# Nanobody variants against GrpE

Target, the GrpE protein from Actinomycetes (possibly a single domain): MADLDNLRKRYARELDRERTTERSRVAGAWLPIVDNLERAISHAGDQSDAVLDGLRGILEQALQVLEQFGYPRDAQAGVPFDPERHEVVGVVDQPDTTPGTVVEVVRPGYGDGSRQLRPAAVVVSRRGE

Starting nanobody: QVQLVESGGGLVQAGGSLRLSCAASGYTSDIFLVGWFRQAPGKEREGVAAMLVQIGFTLYADSVKGRFTISRDKGKNTVYLQMDSLKPEDTATYYCAAIEPLPGDGVKFHWGQGTQVTVSS

Predicted complex (target, then binder):
């Protein structure tokens, strides 16, 4: 009886792990769509028509769903580098900035640091030489 | 290069129908949005219908909702605009568009040459 109970507990843990993995895979498959929506909307600037307004609405809804799943958008500069949230893609010398500060976000991340769907791609400061 | 060629325009009486076609050639695998835009004389170009290619989600201008339908034939790399219950205010040059993501952070809009639709009273 104890052996059957241990097997049931093990299967429950494995099922929960599989559900978490599948949720992140599904959410991750949306990221290229979200990125392309942001690029198209940014290219259009302040232009407004039914198609562009529809794309803005889809983007807003997608960001809300990602946040509800625990993957909020992260594009914040001016914060300390955090390896749980950021991936360095560049380094710049900025003597007026504390070394290791995110000075530019090249591509937004999605996650809160503990659950990270994608790190933000960032440029960080370093001390000049 | 993506090349877009529209066809199917013409003269039609109000209440009639037309079907526009947009044939795409070149490297189309990266296109994420296809759509139809129109421009009447003296007016700005406006979006009419669009489709998010990966998920098939469609968008329409309010002025054409229920009358126009965008569709796609993946096998022929062709996008259609079925236009029913046409009105004189639908008279315009209709352009097919496709949006390609570029490396980095940009996009490229690909435009066809346009096809004229004229709706008479």
């Amino acid at each position: 009886m104890a052996d059957l109970d241990n097997l049931r507990k093990r299967y429950a843990r494995e099922l929960d792990r599989e559900r978490t993995t599948e949720r992140s895979r599904v959410a991750g498959a949306w990221l290229p769509i979200v990125d392309n929506l942001e690029r198209a909307i940014s290219h259009a600037g302040d232009q407004s028509d039914a198609v562009l307004d529809g794309l803005r609405g889809i983007l807003e809804q997608a960001l809300q769903v990602l946040e509800q799943f625990g993957y909020p958008r992260d594009a914040q500069a001016g914060v300390p580098f955090d390896p749980e949230r950021h991936e360095v893609v560049g380094v710049v010398d900025q003597p007026d900035t504390t070394p290791g500060t995110v000075v530019e976000v090249v591509r937004p991340g999605y996650g809160d640091g503990s659950r990270q769907l994608r790190p933000a791609a960032v440029v960080v400061s370093r001390r000049g030489e | 290069q993506v090349q877009l060629v529209e066809s199917g325009g013409g003269l039609v009486q109000a209440g009639g129908s037309l079907r526009l076609s947009c044939a795409a050639s070149g490297y189309t695998s990266d296109i994420f949005l296809v759509g139809w835009f129109r421009q009447a004389p003296g007016k700005e170009r406006e979006g009419v219908a669009a489709m998010l290619v990966q998920i098939g989600f469609t968008l329409y201008a309010d002025s054409v909702k229920g009358r126009f339908t965008i569709s796609r034939d993946k096998g022929k790399n062709t996008v259609y605009l079925q236009m029913d219950s046409l009105k004189p205010e639908d008279t315009a040059t209709y352009y097919c568009a496709a949006i390609e993501p570029l490396p980095g952070d940009g996009v490229k809009f690909h435009w066809g040459q346009g096809t004229q639709v004229t709706v008479s009273s």

The site is a largely helical surface where the target's hydrophobic Trp30, Ile33, Leu55 and Ile58 lie alongside polar Asn36, Arg39 and His43. The starting nanobody covers Trp30, Ile33 and Ile58 with CDR2, reaches Asn36 and Leu55 with CDR1, and sets CDR3 against Asn36, Arg39 and His43. Numbering is sequential along each chain and follows no antibody scheme.

All structures and binding effects here are computed rather than measured, and may be mistaken. Each variant is built on the running best and compared with it.

## F32Y+L52G

F32Y+L52G comes out behind in the prediction. The binder's Phe32 lies against the target's Asn36 and its Leu52 against Ile58, but the variant has no reliable pose. Glycine removes a hydrophobic side chain and tyrosine adds a hydroxyl; either could be responsible.

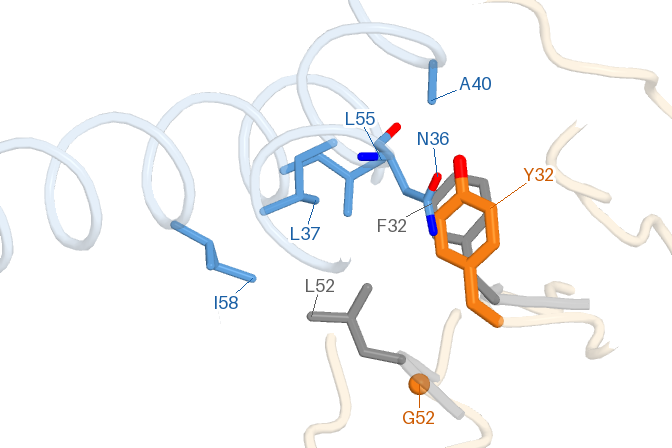
F32Y+L52G is laid onto the earlier pose near Asn36 and Ile58, with old side chains gray, new ones orange and target residues blue. Only one of the repeated predictions is pictured each time, with dashes for its possible hydrogen bonds; the text counts only contacts that most of the models share.

## L59V

L59V is predicted to impair binding. Leu59 in CDR2 rests on the target's Gly54, Leu55 and Ile58, and with valine the complex cannot be modelled confidently. A shorter side chain that branches next to the backbone may not reach this helix as well.

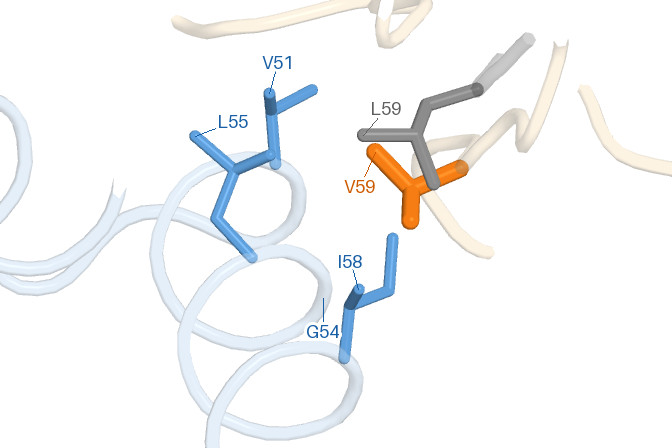
L59V is shown with the target's Val51, Gly54, Leu55 and Ile58.

## F32I+G106A

The prediction puts F32I+G106A behind the starting design. Isoleucine replaces the flat ring facing the target's Asn36, while alanine adds a methyl to a CDR3 position that only grazes Arg39. The pose becomes uncertain, and the two effects cannot be separated.

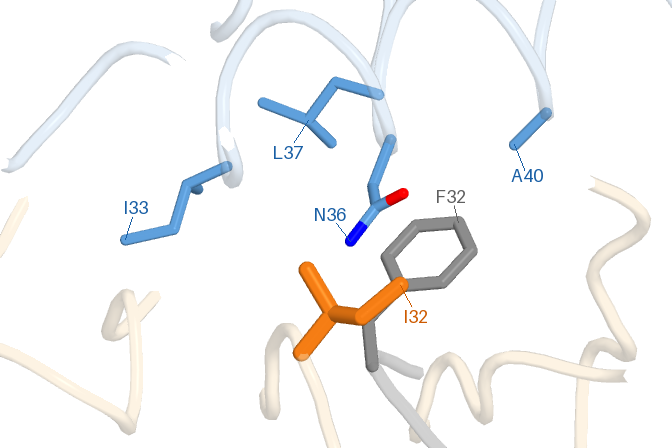
F32I is shown beside the target's Ile33, Asn36, Leu37 and Ala40.

## I55V+G104P

I55V+G104P is predicted to be beneficial and becomes the running best. The binder's Val55 keeps isoleucine's contact with the target's Trp30. Where Gly104 only brushed Arg39, Pro104 makes a backbone hydrogen bond to it, perhaps because proline stiffens CDR3. The binder's Phe57 also trades Ile58 for Trp30. Neither change can take the credit alone.

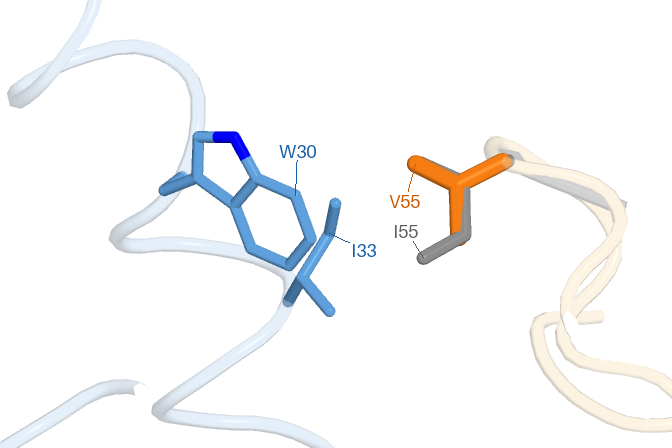
I55V is shown next to the target's Trp30 and Ile33.

## F32W+F57Y

F32W+F57Y falls far behind in the prediction. In the running best, Phe32 meets the target's Asn36 and Ala40, and Phe57 meets Trp30. Both replacements remain aromatic, yet no dependable pose emerges. The added bulk or polarity may be hard to accommodate at either position.

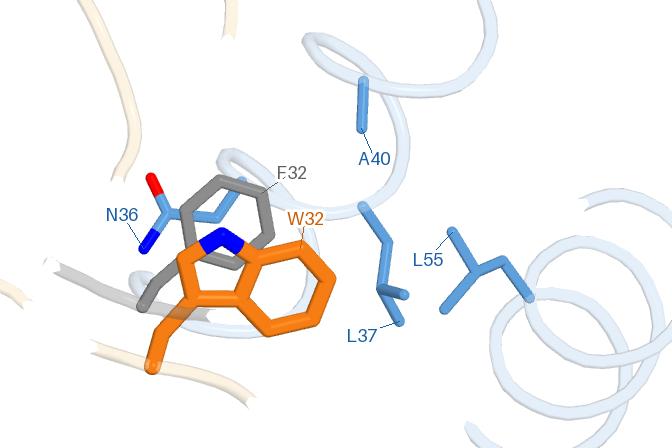
F32W is shown among the target's Asn36, Leu37, Ala40 and Leu55.

## V55W+V107H

V55W+V107H is predicted to impair binding severely. The binder's Val55 sits on the target's Trp30, and Val107 fits against Arg39, Ala40 and His43. Larger rings could crowd either spot, although the variant's pose is too uncertain to show this.

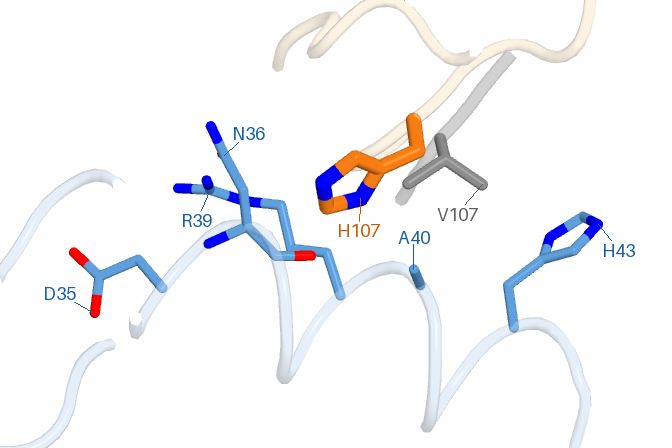
V107H is laid onto the earlier pose near the target's Arg39, Ala40 and His43.

## A50V

A50V comes out ahead in the prediction and is carried forward. The binder's Ala50 touched the target's Val51; valine instead reaches Ile58, and the pose shifts. The binder's Phe32 gains Leu37, and its framework Glu44 contacts the target's Ala50 and hydrogen-bonds to that residue's backbone.

In exchange, the binder's Leu33 loses Leu55, Leu59 loses Gly54, and Gly47 gives up a backbone hydrogen bond to Asp49. The slightly larger hydrophobic side chain appears to seat the nanobody more favorably overall.

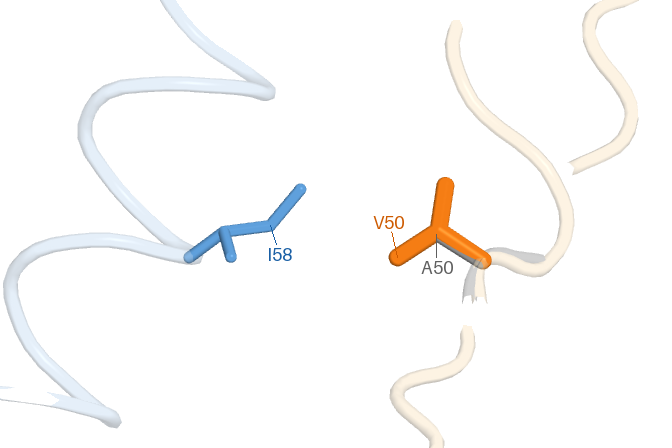
A50V is shown by the target's Ile58, with the old binder laid onto the new pose.

## L33F+L52F

L33F+L52F is predicted to be strongly deleterious. The binder's Leu33 now only skims the target's Leu37, Leu55 and Ile58, while Leu52 nestles against Trp30, Ile33 and Ile58. Phenylalanines suit this hydrophobic surface chemically, so the lack of a credible pose may reflect the size or rigidity of one or both rings.

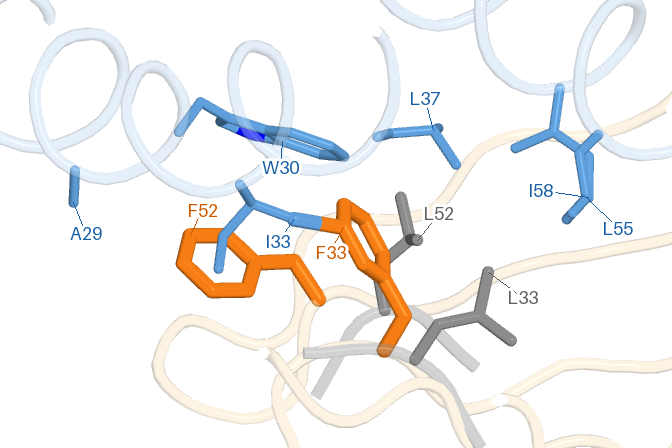
L33F+L52F is shown with the target's Trp30, Ile33, Leu37, Leu55 and Ile58.

## L52R+V55Y

With L52R+V55Y, the design drops far behind in the prediction and has no trustworthy pose. Arginine brings a charge to the binder position facing Trp30, Ile33 and Ile58, which cannot neutralize it. Tyrosine adds bulk where Val55 meets the target's Ala29, Trp30 and Ile33. Both are plausible causes.

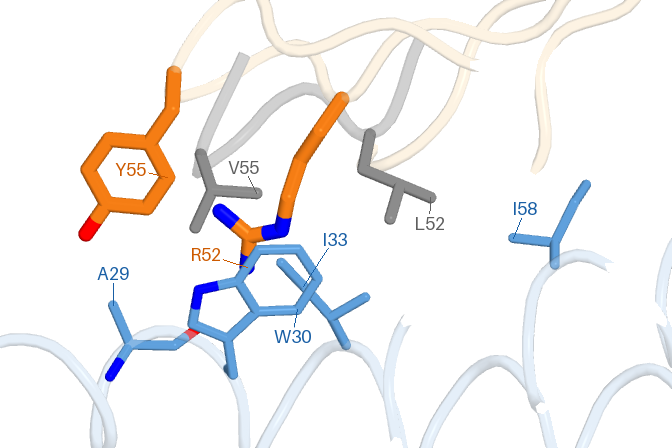
L52R+V55Y is laid onto the earlier pose beside the target's Ala29, Trp30, Ile33 and Ile58.

## I99Y

On its own, I99Y is predicted to weaken binding greatly. Ile99 in CDR3 makes an aliphatic contact with the target's Leu55, and tyrosine leaves the nanobody's placement unresolved. A long ring with a polar tip probably fits this hydrophobic spot poorly.

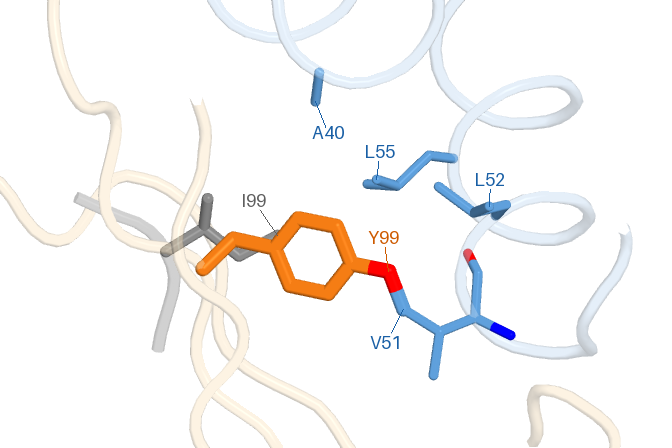
I99Y is shown with the target's Ala40, Val51, Leu52 and Leu55.

## F32N

F32N also comes out far behind in the prediction, without a convincing pose. The binder's Phe32 covers the target's Asn36 and Leu37. Asparagine could in principle hydrogen-bond to Asn36, but the result suggests that the ring's broad nonpolar face matters more.

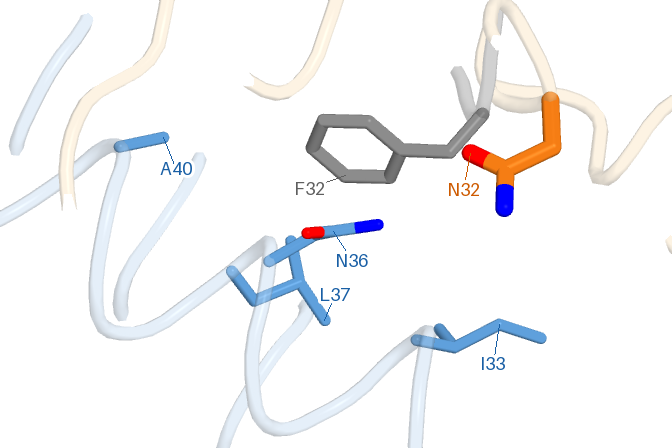
F32N is laid onto the earlier pose near the target's Ile33, Asn36, Leu37 and Ala40.

## V55I+P104G

V55I+P104G, which restores two starting residues, is predicted to be deleterious. The binder's Ile55 retains the target's Trp30 and Ile33 but lacks valine's contact with Ala29, and Phe57 loses Val65. Proline and glycine at 104 both merely graze Arg39 in this pose. The Val55 and Pro104 pair is thus favored again and stays, even without the earlier hydrogen bond.

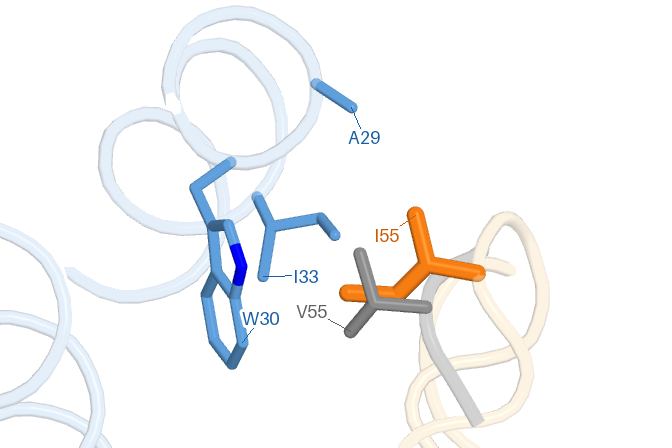
V55I is shown against the target's Ala29, Trp30 and Ile33.

## F32H+D105Y

A large loss of binding is predicted for F32H+D105Y. Histidine puts a smaller, polar ring against the target's Asn36 and Leu37. The binder's Asp105, initially salt-bridged to Arg39, has a backbone hydrogen bond to His43 in the running best, and tyrosine removes its charge. With no reliable pose, the cause stays open.

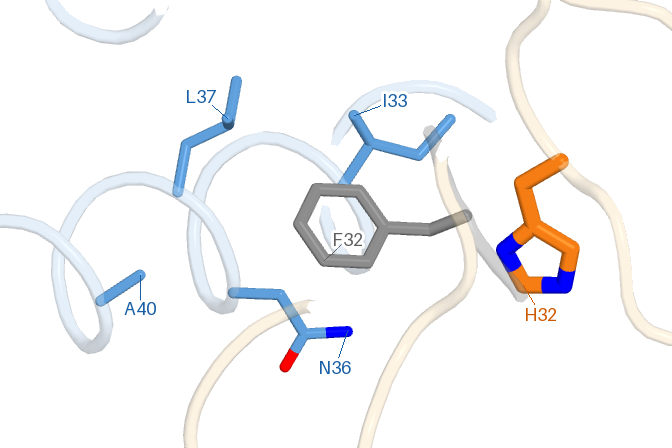
F32H is shown beside the target's Ile33, Asn36, Leu37 and Ala40.

## F57V+G106L

F57V+G106L is predicted to impair binding sharply, and its pose is uncertain. The binder's Phe57 spans the target's Trp30 and Val65, a reach valine probably cannot match. Leucine also adds bulk where Gly106 lightly touches Arg39 and His43, so the loss cannot be assigned to position 57 alone.

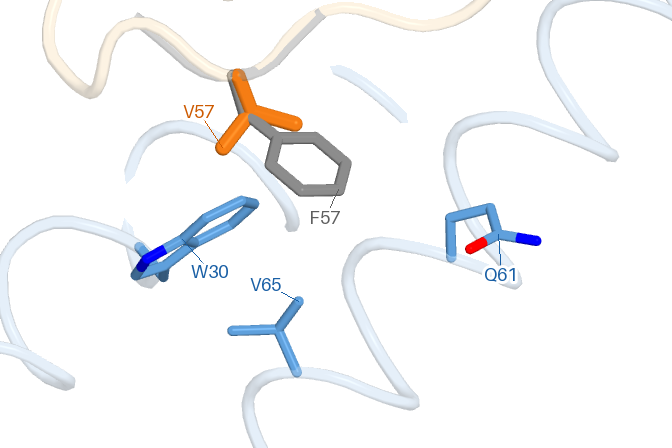
F57V is laid onto the earlier pose by the target's Trp30, Gln61 and Val65.

## L59N+P101A

L59N+P101A is predicted to improve binding and becomes the running best. The binder's Leu59 lay on the target's Ile58 and Gln61; Asn59 keeps both, adds Gly57 and hydrogen-bonds to Gln61. Like leucine and unlike valine, asparagine branches away from the backbone, and its amide may suit this partly polar spot.

Ala101 largely gives up proline's contact with the target's Asn36. Elsewhere, the binder's Leu33 regains Leu55, Leu52 gains Leu37 and Phe57 gains Gln61, while Val55 loses Ala29. The share of each change is unknown.

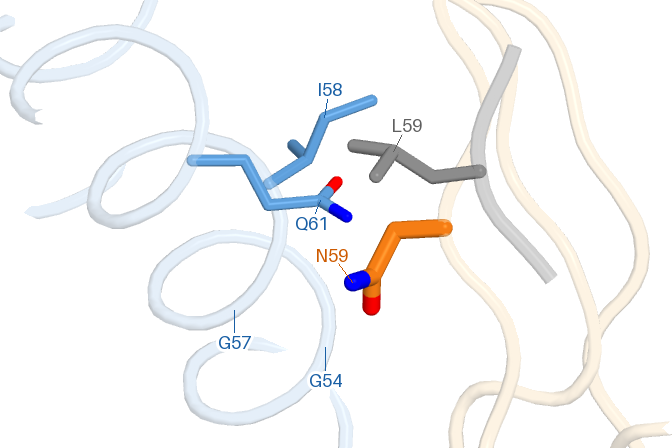
L59N is shown with the target's Gly54, Gly57, Ile58 and Gln61.

## V55N+G106R

V55N+G106R comes out ahead in the prediction and is kept. The binder's Asn55 stays on the target's Trp30 but loses valine's contact with Ile33. Arg106, like the glycine before it, hardly meets Arg39, and the binder's Phe57 loses Gln61 and Val65. These contacts do not explain the gain.

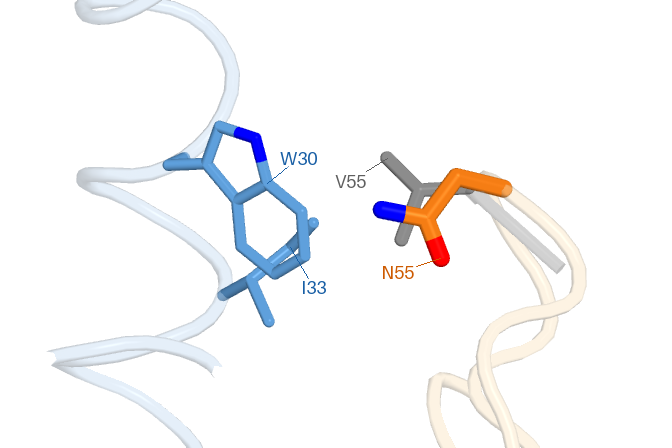
V55N is shown next to the target's Trp30 and Ile33.

## The final design

The best design overall carries A50V+I55N+L59N+P101A+G104P+G106R: QVQLVESGGGLVQAGGSLRLSCAASGYTSDIFLVGWFRQAPGKEREGVAVMLVQNGFTNYADSVKGRFTISRDKGKNTVYLQMDSLKPEDTATYYCAAIEALPPDRVKFHWGQGTQVTVSS

It comes out far ahead of the start in the prediction, with a confidently modelled interface. Pro104 again makes its backbone hydrogen bond to the target's Arg39. Asn59 rests on Gly57 and Ile58, but its hydrogen bond to Gln61 is no longer seen.

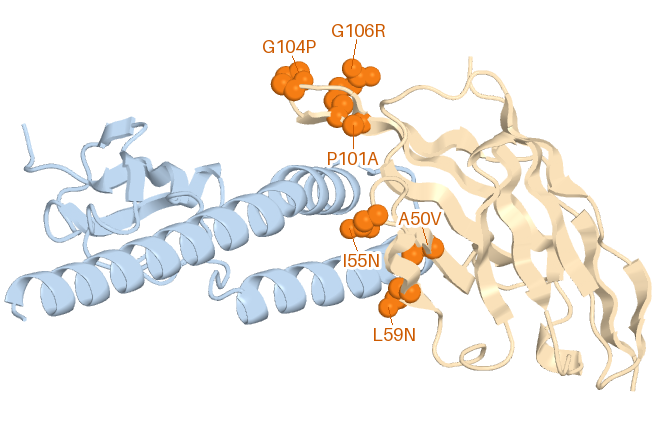
The final complex has the target in pale blue, the binder in pale orange and side chains that differ from the start as orange spheres.

## What this target wants from a binder

The predictions favor medium-sized aliphatic side chains over the target's hydrophobic helical face: Val50 on Ile58, Leu52 on Trp30, Ile33, Leu37 and Ile58, and Leu33 and Ile99 on Leu55. They also favor keeping phenylalanine at binder position 32, against Asn36 and Leu37, and at 57, against Trp30. The evidence is most direct for Val50, Ile99 and Phe32, each tested by a single change.

In CDR3, the favored design has Pro104 and Val107 at the target's Arg39, and Phe109 on Ala44, Gln47 and Leu55. The binder's framework Phe37, Arg45 and Trp111 cover the target's Val51, though neither they nor Phe109 are varied. Compact polar residues are tolerated at 55 and 59, as is arginine at the lightly engaged 106, each in combination with another change.

The predictions argue against tyrosine at 99, asparagine at 32 and, in the starting pose, valine at 59. Paired changes also suggest avoiding other replacements of Phe32, Leu52 or Phe57, and rings at 33, 55 or 107.